Biochemist: The starting design is an antibody Fv against a bacterial PadR family transcriptional regulator.

The target sequence: MPNRNPEMLRGTVELLILTALSRGRHHGFGIARWLEETSDDHLQLEEGSLYPALHRMERRGWLEAEWGISDNRRQVKLYRLTSLGRARLRSETEGWTAFAAAIGKVLQAAEAG

The starting Fv: VH: EVQLVESGGGLVQPGGSLRLSCAASGFTISSYLIHWVRQAPGKGLEWVGWIYAGTGATDYADSVKGRFTISADTSKNTAYLQMNSLRAEDTAVYYCAREGLSYYYWGQGTLVTVSS VL: DIQMTQSPSSLSASVGDRVTITCRASQDIRDYLAWYQQKPGKAPKLLIYSASTLQSGVPSRFSGSGSGTDFTLTISSLQPEDFATYYCQQGYSSSTTFGQGTKVEIK

Modelled complex:
């Protein structure tokens, strides 16, 4: 993902996490893995970005977590969206769609001229 | 012990106003979403709206949007439902509930009757 | 809004019966589905969340299954205290909705 400023990338990380969790509850590794697989490895979230984002989103009330047991009988923290998190996902998706469309218009104009 | 206690229900005329309270104990309301859910006599459950007191974010059902306002006072650990322009169809038992994976903790409910 | 349709609206059953209640969502809600039990004059009580996860303290005769649009609550052997009204609830959208309820009565 070249040419992203740090602030846009941070907001993008939160939107991607919201999107992954809209599919159901997941542990942190599962969120990162799904994003990598779904994006054909173009989106790779490191622990240093993923877990601070999860913590901020939890504080904002967007998601909640409970401790559970994985298939390997290990204790894992499972995340899911709250009602507020789902509302945030909707507004962020709408904002991203509008932004992407605006970028597309600029790129089209440059090609024509 | 986690508890939610609603109060403020009563008889009110159509077009009137009423404010319900949801007093929380055993947890800090600013860390959770608090929902209002109502149940008309002999009917099912209908979601009214929610607040996240930590940020003041809210959302409302279409049937009450513009007439009802949810607020919170974190210093009193209490959420409120301000109901304006009340109609007969607003007659119901009003519950508050804490969102935690789902609605595990509910109050006992408070009855609002809208009748002339 | 996501509409939740329960079937049946009511049923009569005997102690020991296996009871099945279904809930259909008007769109894919993944596993954001909860089941509640409500007795007259009382607030609803959570039984199942995330479609199939049993809430702490709820007897194991209750189970939930399904994902997407079709969900089922099963009581494997009905007990006298299970005569109540049951509701499903989608938690997928910020404007959550409930099914219309299923009343389970003694036969």
């Amino acid at each position: 993902m070249p040419n992203r400023n740090p602030e846009m990338l941070r907001g993008t990380v939160e939107l991607l996490i919201l999107t992954a969790l809209s599919r159901g509850r997941h542990h942190g590794f599962g969120i990162a893995r799904w994003l990598e697989e779904t994006s054909d490895d173009h989106l790779q979230l490191e622990e240093g970005s993923l877990y601070p984002a999860l913590h901020r989103m939890e504080r904002r009330g967007w998601l909640e977590a409970e401790w559970g047991i994985s298939d390997n009988r290990r204790q894992v923290k499972l995340y899911r969206l709250t009602s507020l998190g789902r509302a945030r996902l909707r507004s962020e998706t709408e904002g991203w769609t509008a932004f992407a469309a605006a970028i597309g218009k600029v790129l089209q104009a440059a090609e024509a001229g | 012990e986690v508890q939610l206690v609603e109060s403020g229900g009563g008889l009110v005329q159509p077009g009137g106003s009423l404010r319900l309270s949801c007093a929380a104990s055993g947890f800090t309301i600013s860390s959770y979403l608090i929902h209002w859910v109502r149940q008309a006599p002999g009917k099912g459950l209908e979601w009214v709206g929610w607040i996240y007191a930590g940020t003041g974010a809210t959302d409302y059902a279409d049937s009450v949007k513009g007439r009802f306002t949810i607020s919170a006072d974190t210093s009193k650990n209490t959420a409120y439902l301000q109901m304006n322009s009340l109609r007969a169809e607003d007659t119901a038992v009003y519950y508050c509930a804490r969102e935690g994976l789902s609605y595990y903790y509910w109050g006992q409910g408070t009855l609002v009757t809208v009748s002339s | 809004d996501i509409q939740m349709t329960q079937s049946p609206s009511s049923l009569s059953a005997s102690v020991g019966d296996r009871v099945t209640i279904t809930c259909r969502a008007s769109q894919d809600i993944r596993d954001y589905l909860a089941w509640y039990q409500q007795k007259p004059g009382k607030a609803p009580k959570l039984l199942i969340y995330s479609a199939s996860t049993l809430q702490s303290g709820v007897p194991s005769r209750f189970s939930g299954s399904g994902s997407g649009t079709d969900f089922t609550l099963t009581i494997s052997s009905l007990q006298p205290e299970d005569f109540a009204t049951y509701y499903c609830q989608q938690g997928y959208s910020s404007s959550t909705t409930f099914g219309q309820g299923t009343k389970v009565e003694i036969k």

How does it sit?

Structural biologist: Structures and binding effects alike are computed here, and none has been tested experimentally. H: and L: mark the heavy and light chains, target residues have no prefix, and numbering is sequential along each chain.

H:L33, H:W50 and H:A57 cover the helical S83/L84 patch. H:Y52 rests on R60, G61 and L84, H:E99 hydrogen-bonds to S83, and H:L101 lies across the strand residues E64, E66 and R80. The light chain faces an arginine-rich surface formed by R23, R25, R80 and R86.

Biochemist: The first round is L:Y32W, in CDR-L1. The tyrosine hydrogen-bonds to the L21 and L81 backbones and leans on R80 and R86. Is the variant predicted to bind more tightly than the start?

Structural biologist: No, about as tightly, so the start remains our baseline. Tryptophan contacts R80, L81 and R86 without those bonds, and L:R30 leaves R23. The broader ring may offset the losses.

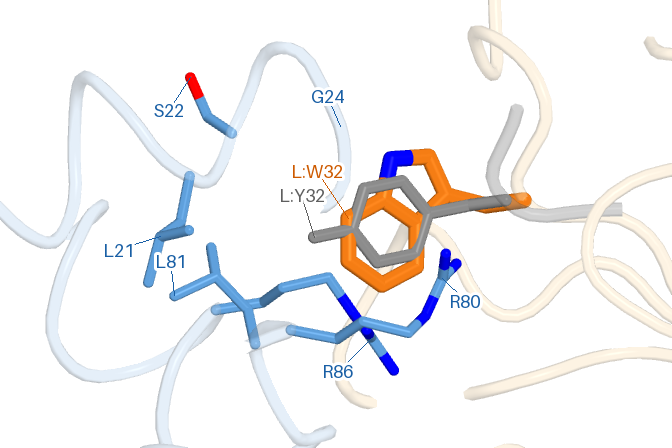
L:Y32W near L21, R80, L81 and R86, with the old side chain gray, the new one orange and target residues blue. Here and below, any dashes link polar atoms that lie close in one sampled model; only those that persist from model to model count as bonds in the text.

Biochemist: L:R30Y replaces a CDR-L1 arginine lying against R23. Is that a stronger predicted binder or a weaker one?

Structural biologist: A stronger one, and it becomes the baseline. Tyrosine keeps the R23 contact and adds a hydrogen bond, probably also easing repulsion between positive charges. Elsewhere, H:W50 reaches A87 and H:A57 leaves L84.

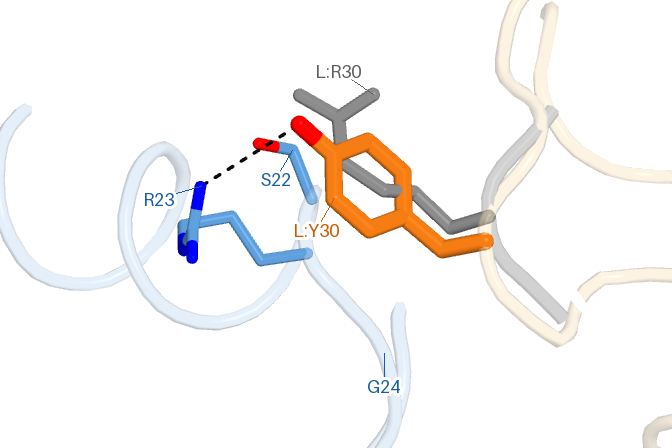
L:R30Y beside S22, R23 and G24.

Biochemist: Next is H:G100K/H:Y104L/L:Y32W. In CDR-H3, H:G100 grazes E64 and H:Y104 has no lasting contact, while L:Y32 now also touches G24 and hydrogen-bonds to R86. Can this variant out-bind the baseline?

Structural biologist: Yes, it is predicted to, and all three changes carry forward. L:W32 rests on G24 and R80 and bonds to the R23 backbone, H:K100 only grazes E64, and H:L104 stays unengaged. H:S102 gains a bond to the L81 backbone, although L:Y30, L:D31 and L:Y49 lose polar contacts. No single change can take the credit.

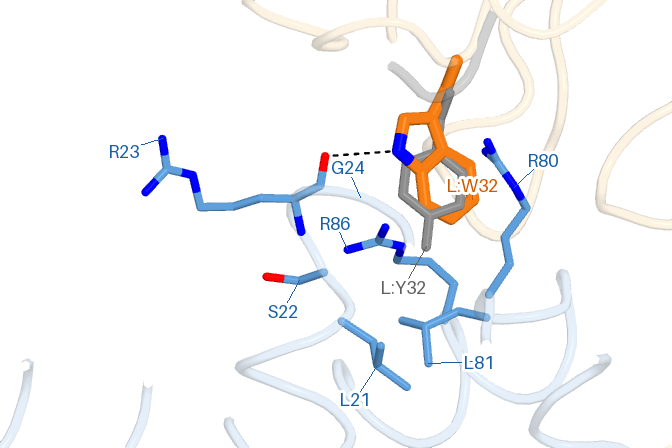
L:Y32W among R23, G24, R80 and R86.

Biochemist: In H:H35Y/H:E99L/L:S94V, the histidine brushes S83, the glutamate touches T82 and hydrogen-bonds to S83, and the CDR-L3 serine meets R86 and A87. Is this predicted to be the better binder?

Structural biologist: No, far worse, with no reliable placement on the target. Leucine cannot make the glutamate's hydrogen bonds, a plausible cause, though the other changes may contribute.

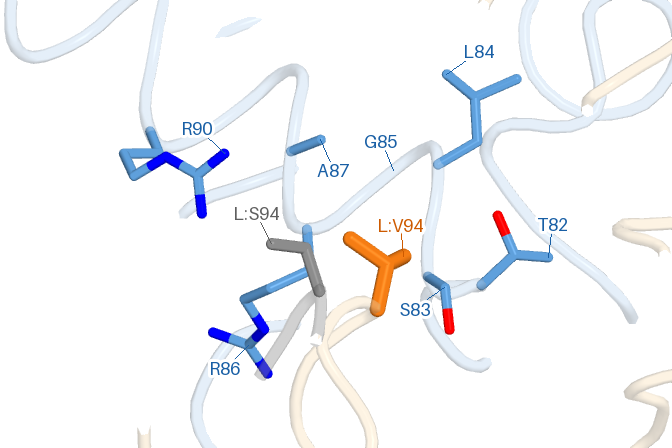
L:S94V near R86 and A87, with the variant overlaid on the earlier pose.

Biochemist: H:Y52L/H:L104Y/L:Y30E alters the CDR-H2 tyrosine bonded to the R59 backbone, the unengaged leucine, and the tyrosine on R23. Is it a predicted improvement?

Structural biologist: No, a large step backward, and its position is uncertain. Removing aromatic rings from two separate patches may cost too much packing.

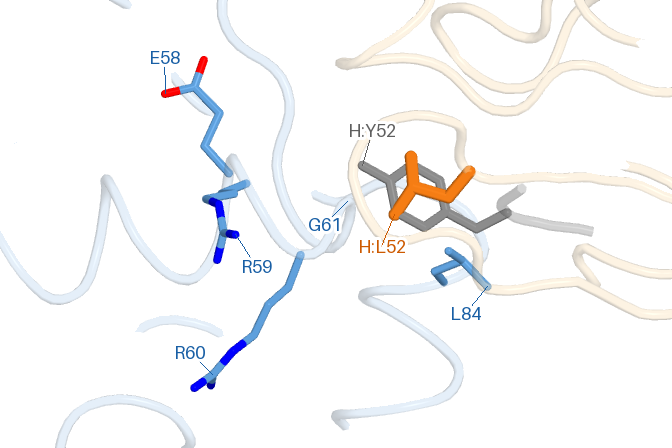
H:Y52L beside R59, R60, G61 and L84.

Biochemist: In H:Y32F/H:Y103R/L:S50N, the tyrosines skim E64 and R80 respectively, and the CDR-L2 serine hydrogen-bonds to R80. What happens to complex formation?

Structural biologist: It is predicted to be essentially unaffected, so the baseline stays. L:N50 keeps the R80 bond, while salt bridges join H:R103 to E66 and L:D31 to R80. These may barely repay the cost of stripping water from the charges.

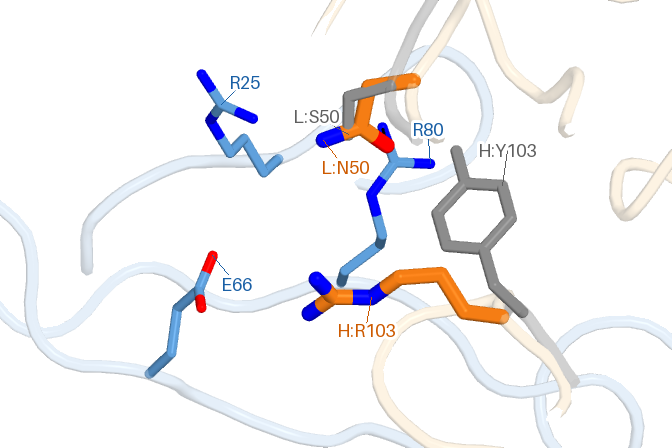
L:S50N and H:Y103R with R25, E66 and R80.

Biochemist: Now H:L101M/H:S102P/L:Y92I. The leucine lies on E66 and R80, its backbone bonded to E64. The serine bonds to the L81 backbone, and the CDR-L3 tyrosine holds R86 through packing and a backbone bond. Is tighter binding expected?

Structural biologist: No, weaker binding is expected. H:M101 and L:I92 preserve their predecessors' contacts, but H:P102 loses the L81 bond and only brushes R80. Proline donates no hydrogen bond and constrains the loop, which might explain it, though its effect is not isolated.

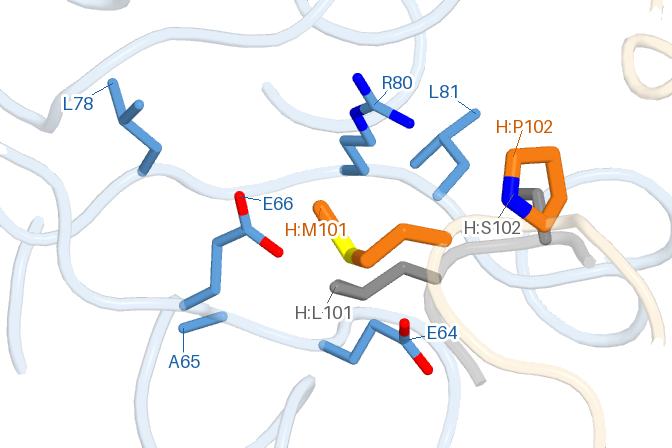
H:L101M and H:S102P near E64, E66, R80 and L81.

Biochemist: H:E99P/L:W32M/L:Y92F changes the glutamate on S83, the tryptophan at R23, G24 and R80, and the tyrosine on R86. Stronger or weaker?

Structural biologist: Much weaker by prediction, with no trustworthy arrangement to inspect. Losing both the S83 bonds and the broad tryptophan ring could be responsible.

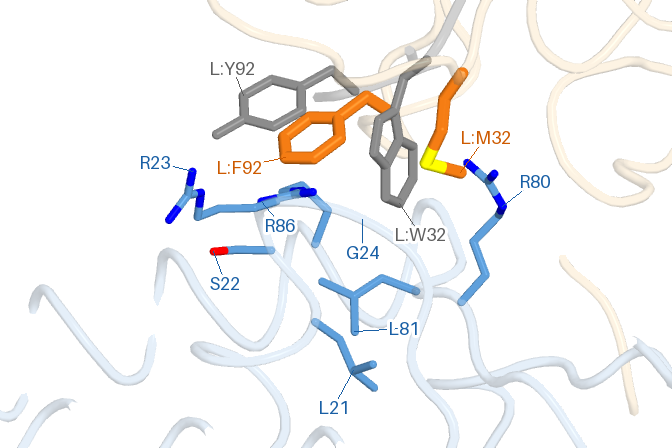
L:W32M and L:Y92F near G24, R80 and R86, with the variant superimposed on the earlier pose.

Biochemist: H:Y52D/H:Y103R/L:S50R replaces the ring on R60, G61 and L84, the tyrosine skimming R80, and the serine bonded to R80. Can it out-bind the baseline?

Structural biologist: No, it is predicted to fall far short, and finds no convincing fit. H:Y103R is tolerated in an earlier combination, so I suspect the lost H:Y52 ring or the positive charge placed beside R80.

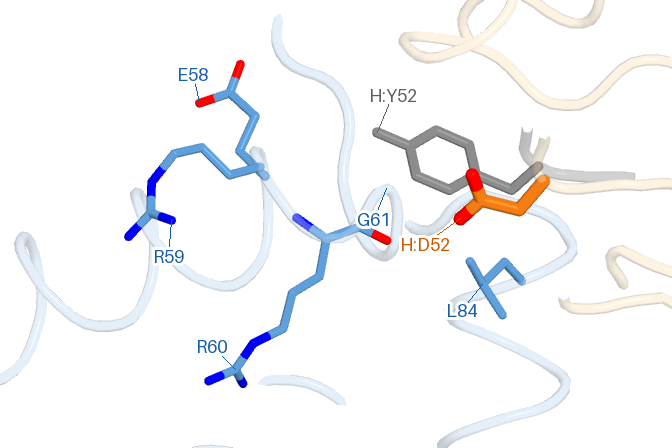
H:Y52D near R59, R60 and L84, with the variant set onto the earlier pose.

Biochemist: L:S93Y enlarges a CDR-L3 serine that lightly touches S83 and R86. Is this predicted to be the better binder?

Structural biologist: No, comparable, and it is not kept. The ring only skims R86 and R90, apparently adding little packing, and L:S50 loses its R80 bond.

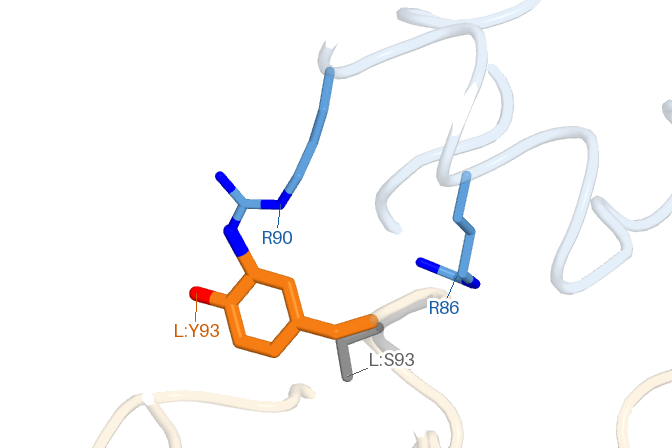
L:S93Y beside R86 and R90.

Biochemist: H:Y52H alters the tyrosine that bonds to the R59 backbone and covers R60, G61 and L84. Is it a predicted improvement?

Structural biologist: No, roughly equal, so tyrosine stays. Histidine retains only G61 and L84, and L:W32 loses its R23 bond. This suggests that a smaller ring suffices and the R59 bond is dispensable.

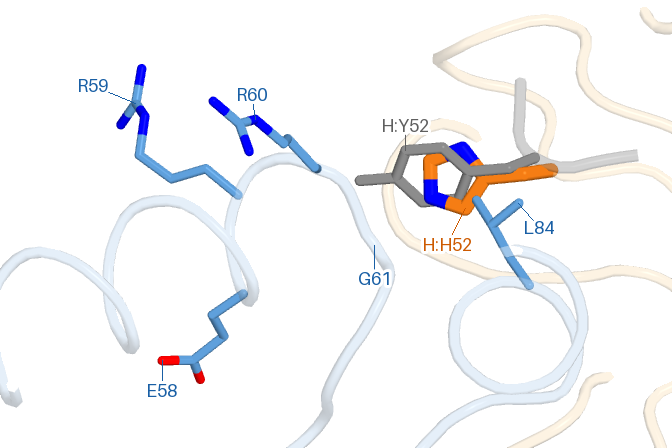
H:Y52H with R59, R60, G61 and L84.

Biochemist: H:W50Y/H:Y52R/L:S93D changes the CDR-H2 tryptophan on S83, L84 and A87, that same tyrosine, and the serine near R86. How does complex formation fare?

Structural biologist: It is predicted to be strongly disfavoured, leaving the contacts uncertain. Shrinking one ring and swapping another for a positive charge near R60 plausibly disrupts the packing around L84.

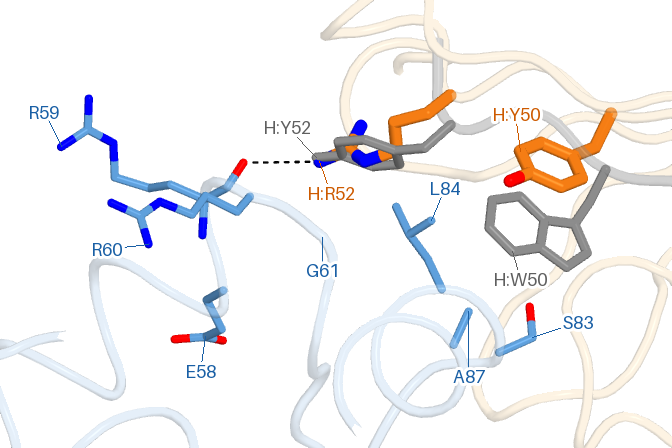
H:W50Y and H:Y52R around R60, S83, L84 and A87.

Biochemist: H:E99K alone reverses the charge of the CDR-H3 residue that touches T82 and bonds to the S83 side chain and backbone. Does it bind more tightly?

Structural biologist: No, far less tightly in the prediction, with no dependable placement. Lysine might seem to suit nearby E64, but it cannot accept hydrogen bonds as glutamate does. Needing an acceptor at S83 would also fit the leucine and proline rounds.

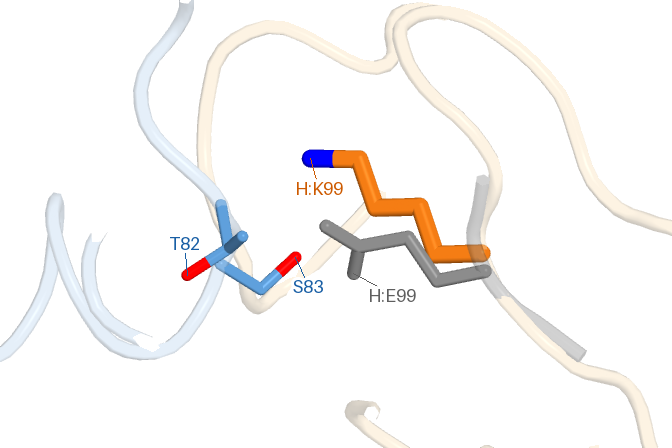
H:E99K beside T82 and S83, with the variant overlaid on the earlier pose.

Biochemist: H:L101I reshapes the CDR-H3 side chain lying on E66 and R80. Stronger or weaker?

Structural biologist: Neither; predicted binding is equivalent, and leucine stays. Isoleucine keeps those contacts and the backbone bond to E64, against which it also packs. A new salt bridge from L:D31 to R80 may balance bonds lost by H:S102 and L:W32.

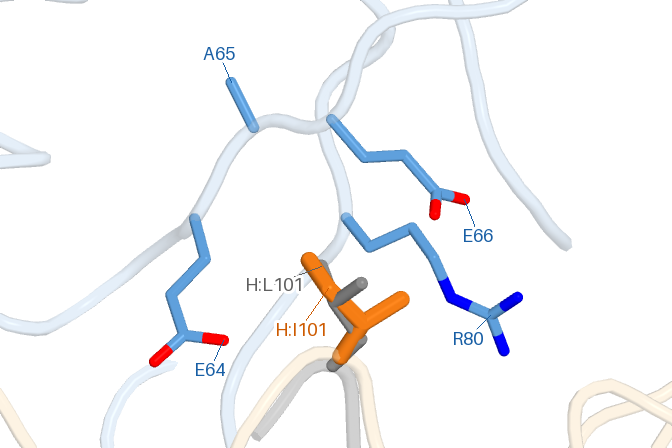
H:L101I against E64, E66 and R80.

Biochemist: H:L101S trades that same leucine on E66 and R80 for something small and polar. Can it out-bind the baseline?

Structural biologist: No, the prediction is a tie, so the baseline holds. Serine hydrogen-bonds to E66, and its backbone to E64 and R80, while H:E99 loses packing and H:S102 its L81 bond. The backbone link to E64 survives every substitution here and may matter more than the side chain.

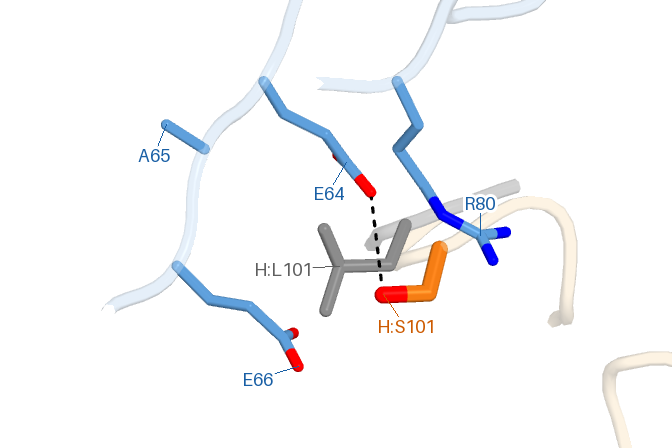
H:L101S with E64, E66 and R80.

Biochemist: H:H35L/L:Y30E/L:S93D changes the CDR-H1 histidine brushing S83, the tyrosine on R23, and the serine skimming S83 and R86. Is this predicted to be the better binder?

Structural biologist: No, far worse, and the Fv shifts. L:D93 forms a salt bridge with R90, but L:E30 merely grazes S22, H:L35 has no stable contact, and H:L33 and H:W50 leave S83. The new charge pair apparently cannot replace the lost packing.

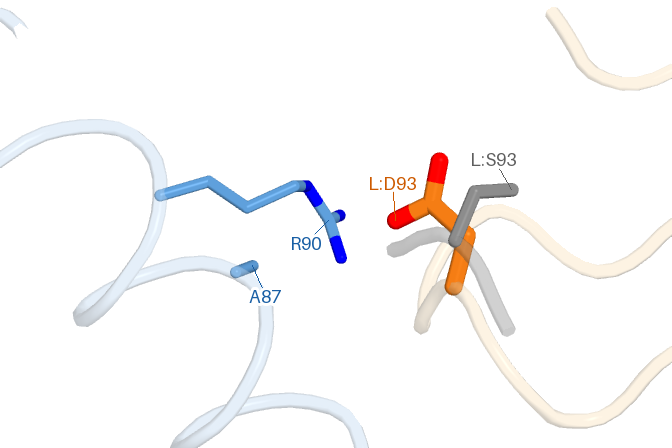
L:S93D near A87 and R90, with the old binder overlaid on the new pose.

Biochemist: In H:D59F/L:S50D/L:Y92H, the CDR-H2 aspartate has no lasting contact, the serine bonds to R80, and the tyrosine lies against R86, bonding through its own backbone. Is it a predicted improvement?

Structural biologist: Yes, and it becomes the baseline. L:D50 forms salt bridges with R25 and R80, L:H92 keeps the backbone bond to R86 and adds a side-chain bond, and H:F59 remains unengaged. H:S102 switches from L81 to R80. Better pairing with the arginines is the likely reason, though the changes are not separated.

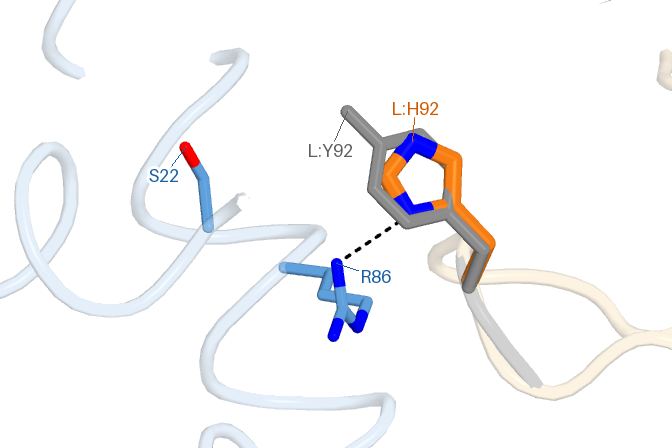
L:Y92H beside S22 and R86.

Biochemist: Which design is best overall?

Structural biologist: That one, carrying H:D59F/H:G100K/H:Y104L/L:R30Y/L:Y32W/L:S50D/L:Y92H. It is predicted to bind far better than the start, with a confidently modelled interface.

Its sequence: VH: EVQLVESGGGLVQPGGSLRLSCAASGFTISSYLIHWVRQAPGKGLEWVGWIYAGTGATFYADSVKGRFTISADTSKNTAYLQMNSLRAEDTAVYYCAREKLSYLYWGQGTLVTVSS VL: DIQMTQSPSSLSASVGDRVTITCRASQDIYDWLAWYQQKPGKAPKLLIYDASTLQSGVPSRFSGSGSGTDFTLTISSLQPEDFATYYCQQGHSSSTTFGQGTKVEIK

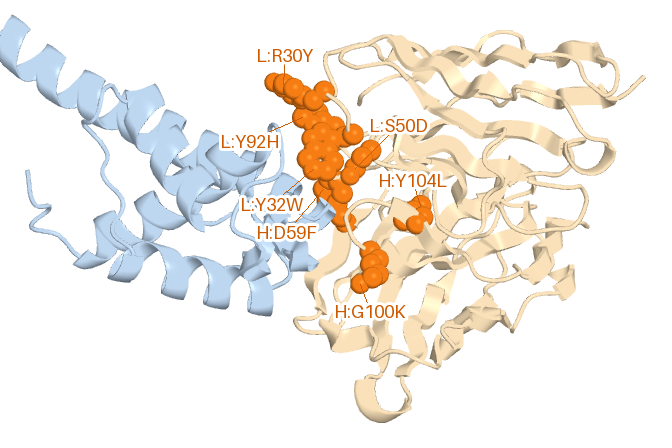
The whole final complex, with the target pale blue, the binder pale orange and side chains that differ from the start as orange spheres.

Biochemist: So what does this target want from a binder?

Structural biologist: On the heavy chain, the predictions favour H:E99 hydrogen-bonding to S83, despite the like charge of E64 nearby, with H:L33, H:W50 and a ring at H:52 packed around S83 and L84. H:101 accepts several side chains while its backbone holds E64.

On the light chain, they favour partners for the arginines. L:Y30 against R23 is the only gain traced to a single change. L:W32 over G24 and R80, L:D50 between R25 and R80, and L:H92 at R86 are supported only in combinations.

They argue against lysine at H:99 and, less directly, against nonpolar residues there, non-aromatic residues at H:52, proline at H:102, and positive charge at L:30 or L:50. An extra salt bridge is no guarantee of better predicted binding, especially when packing on S83 is lost.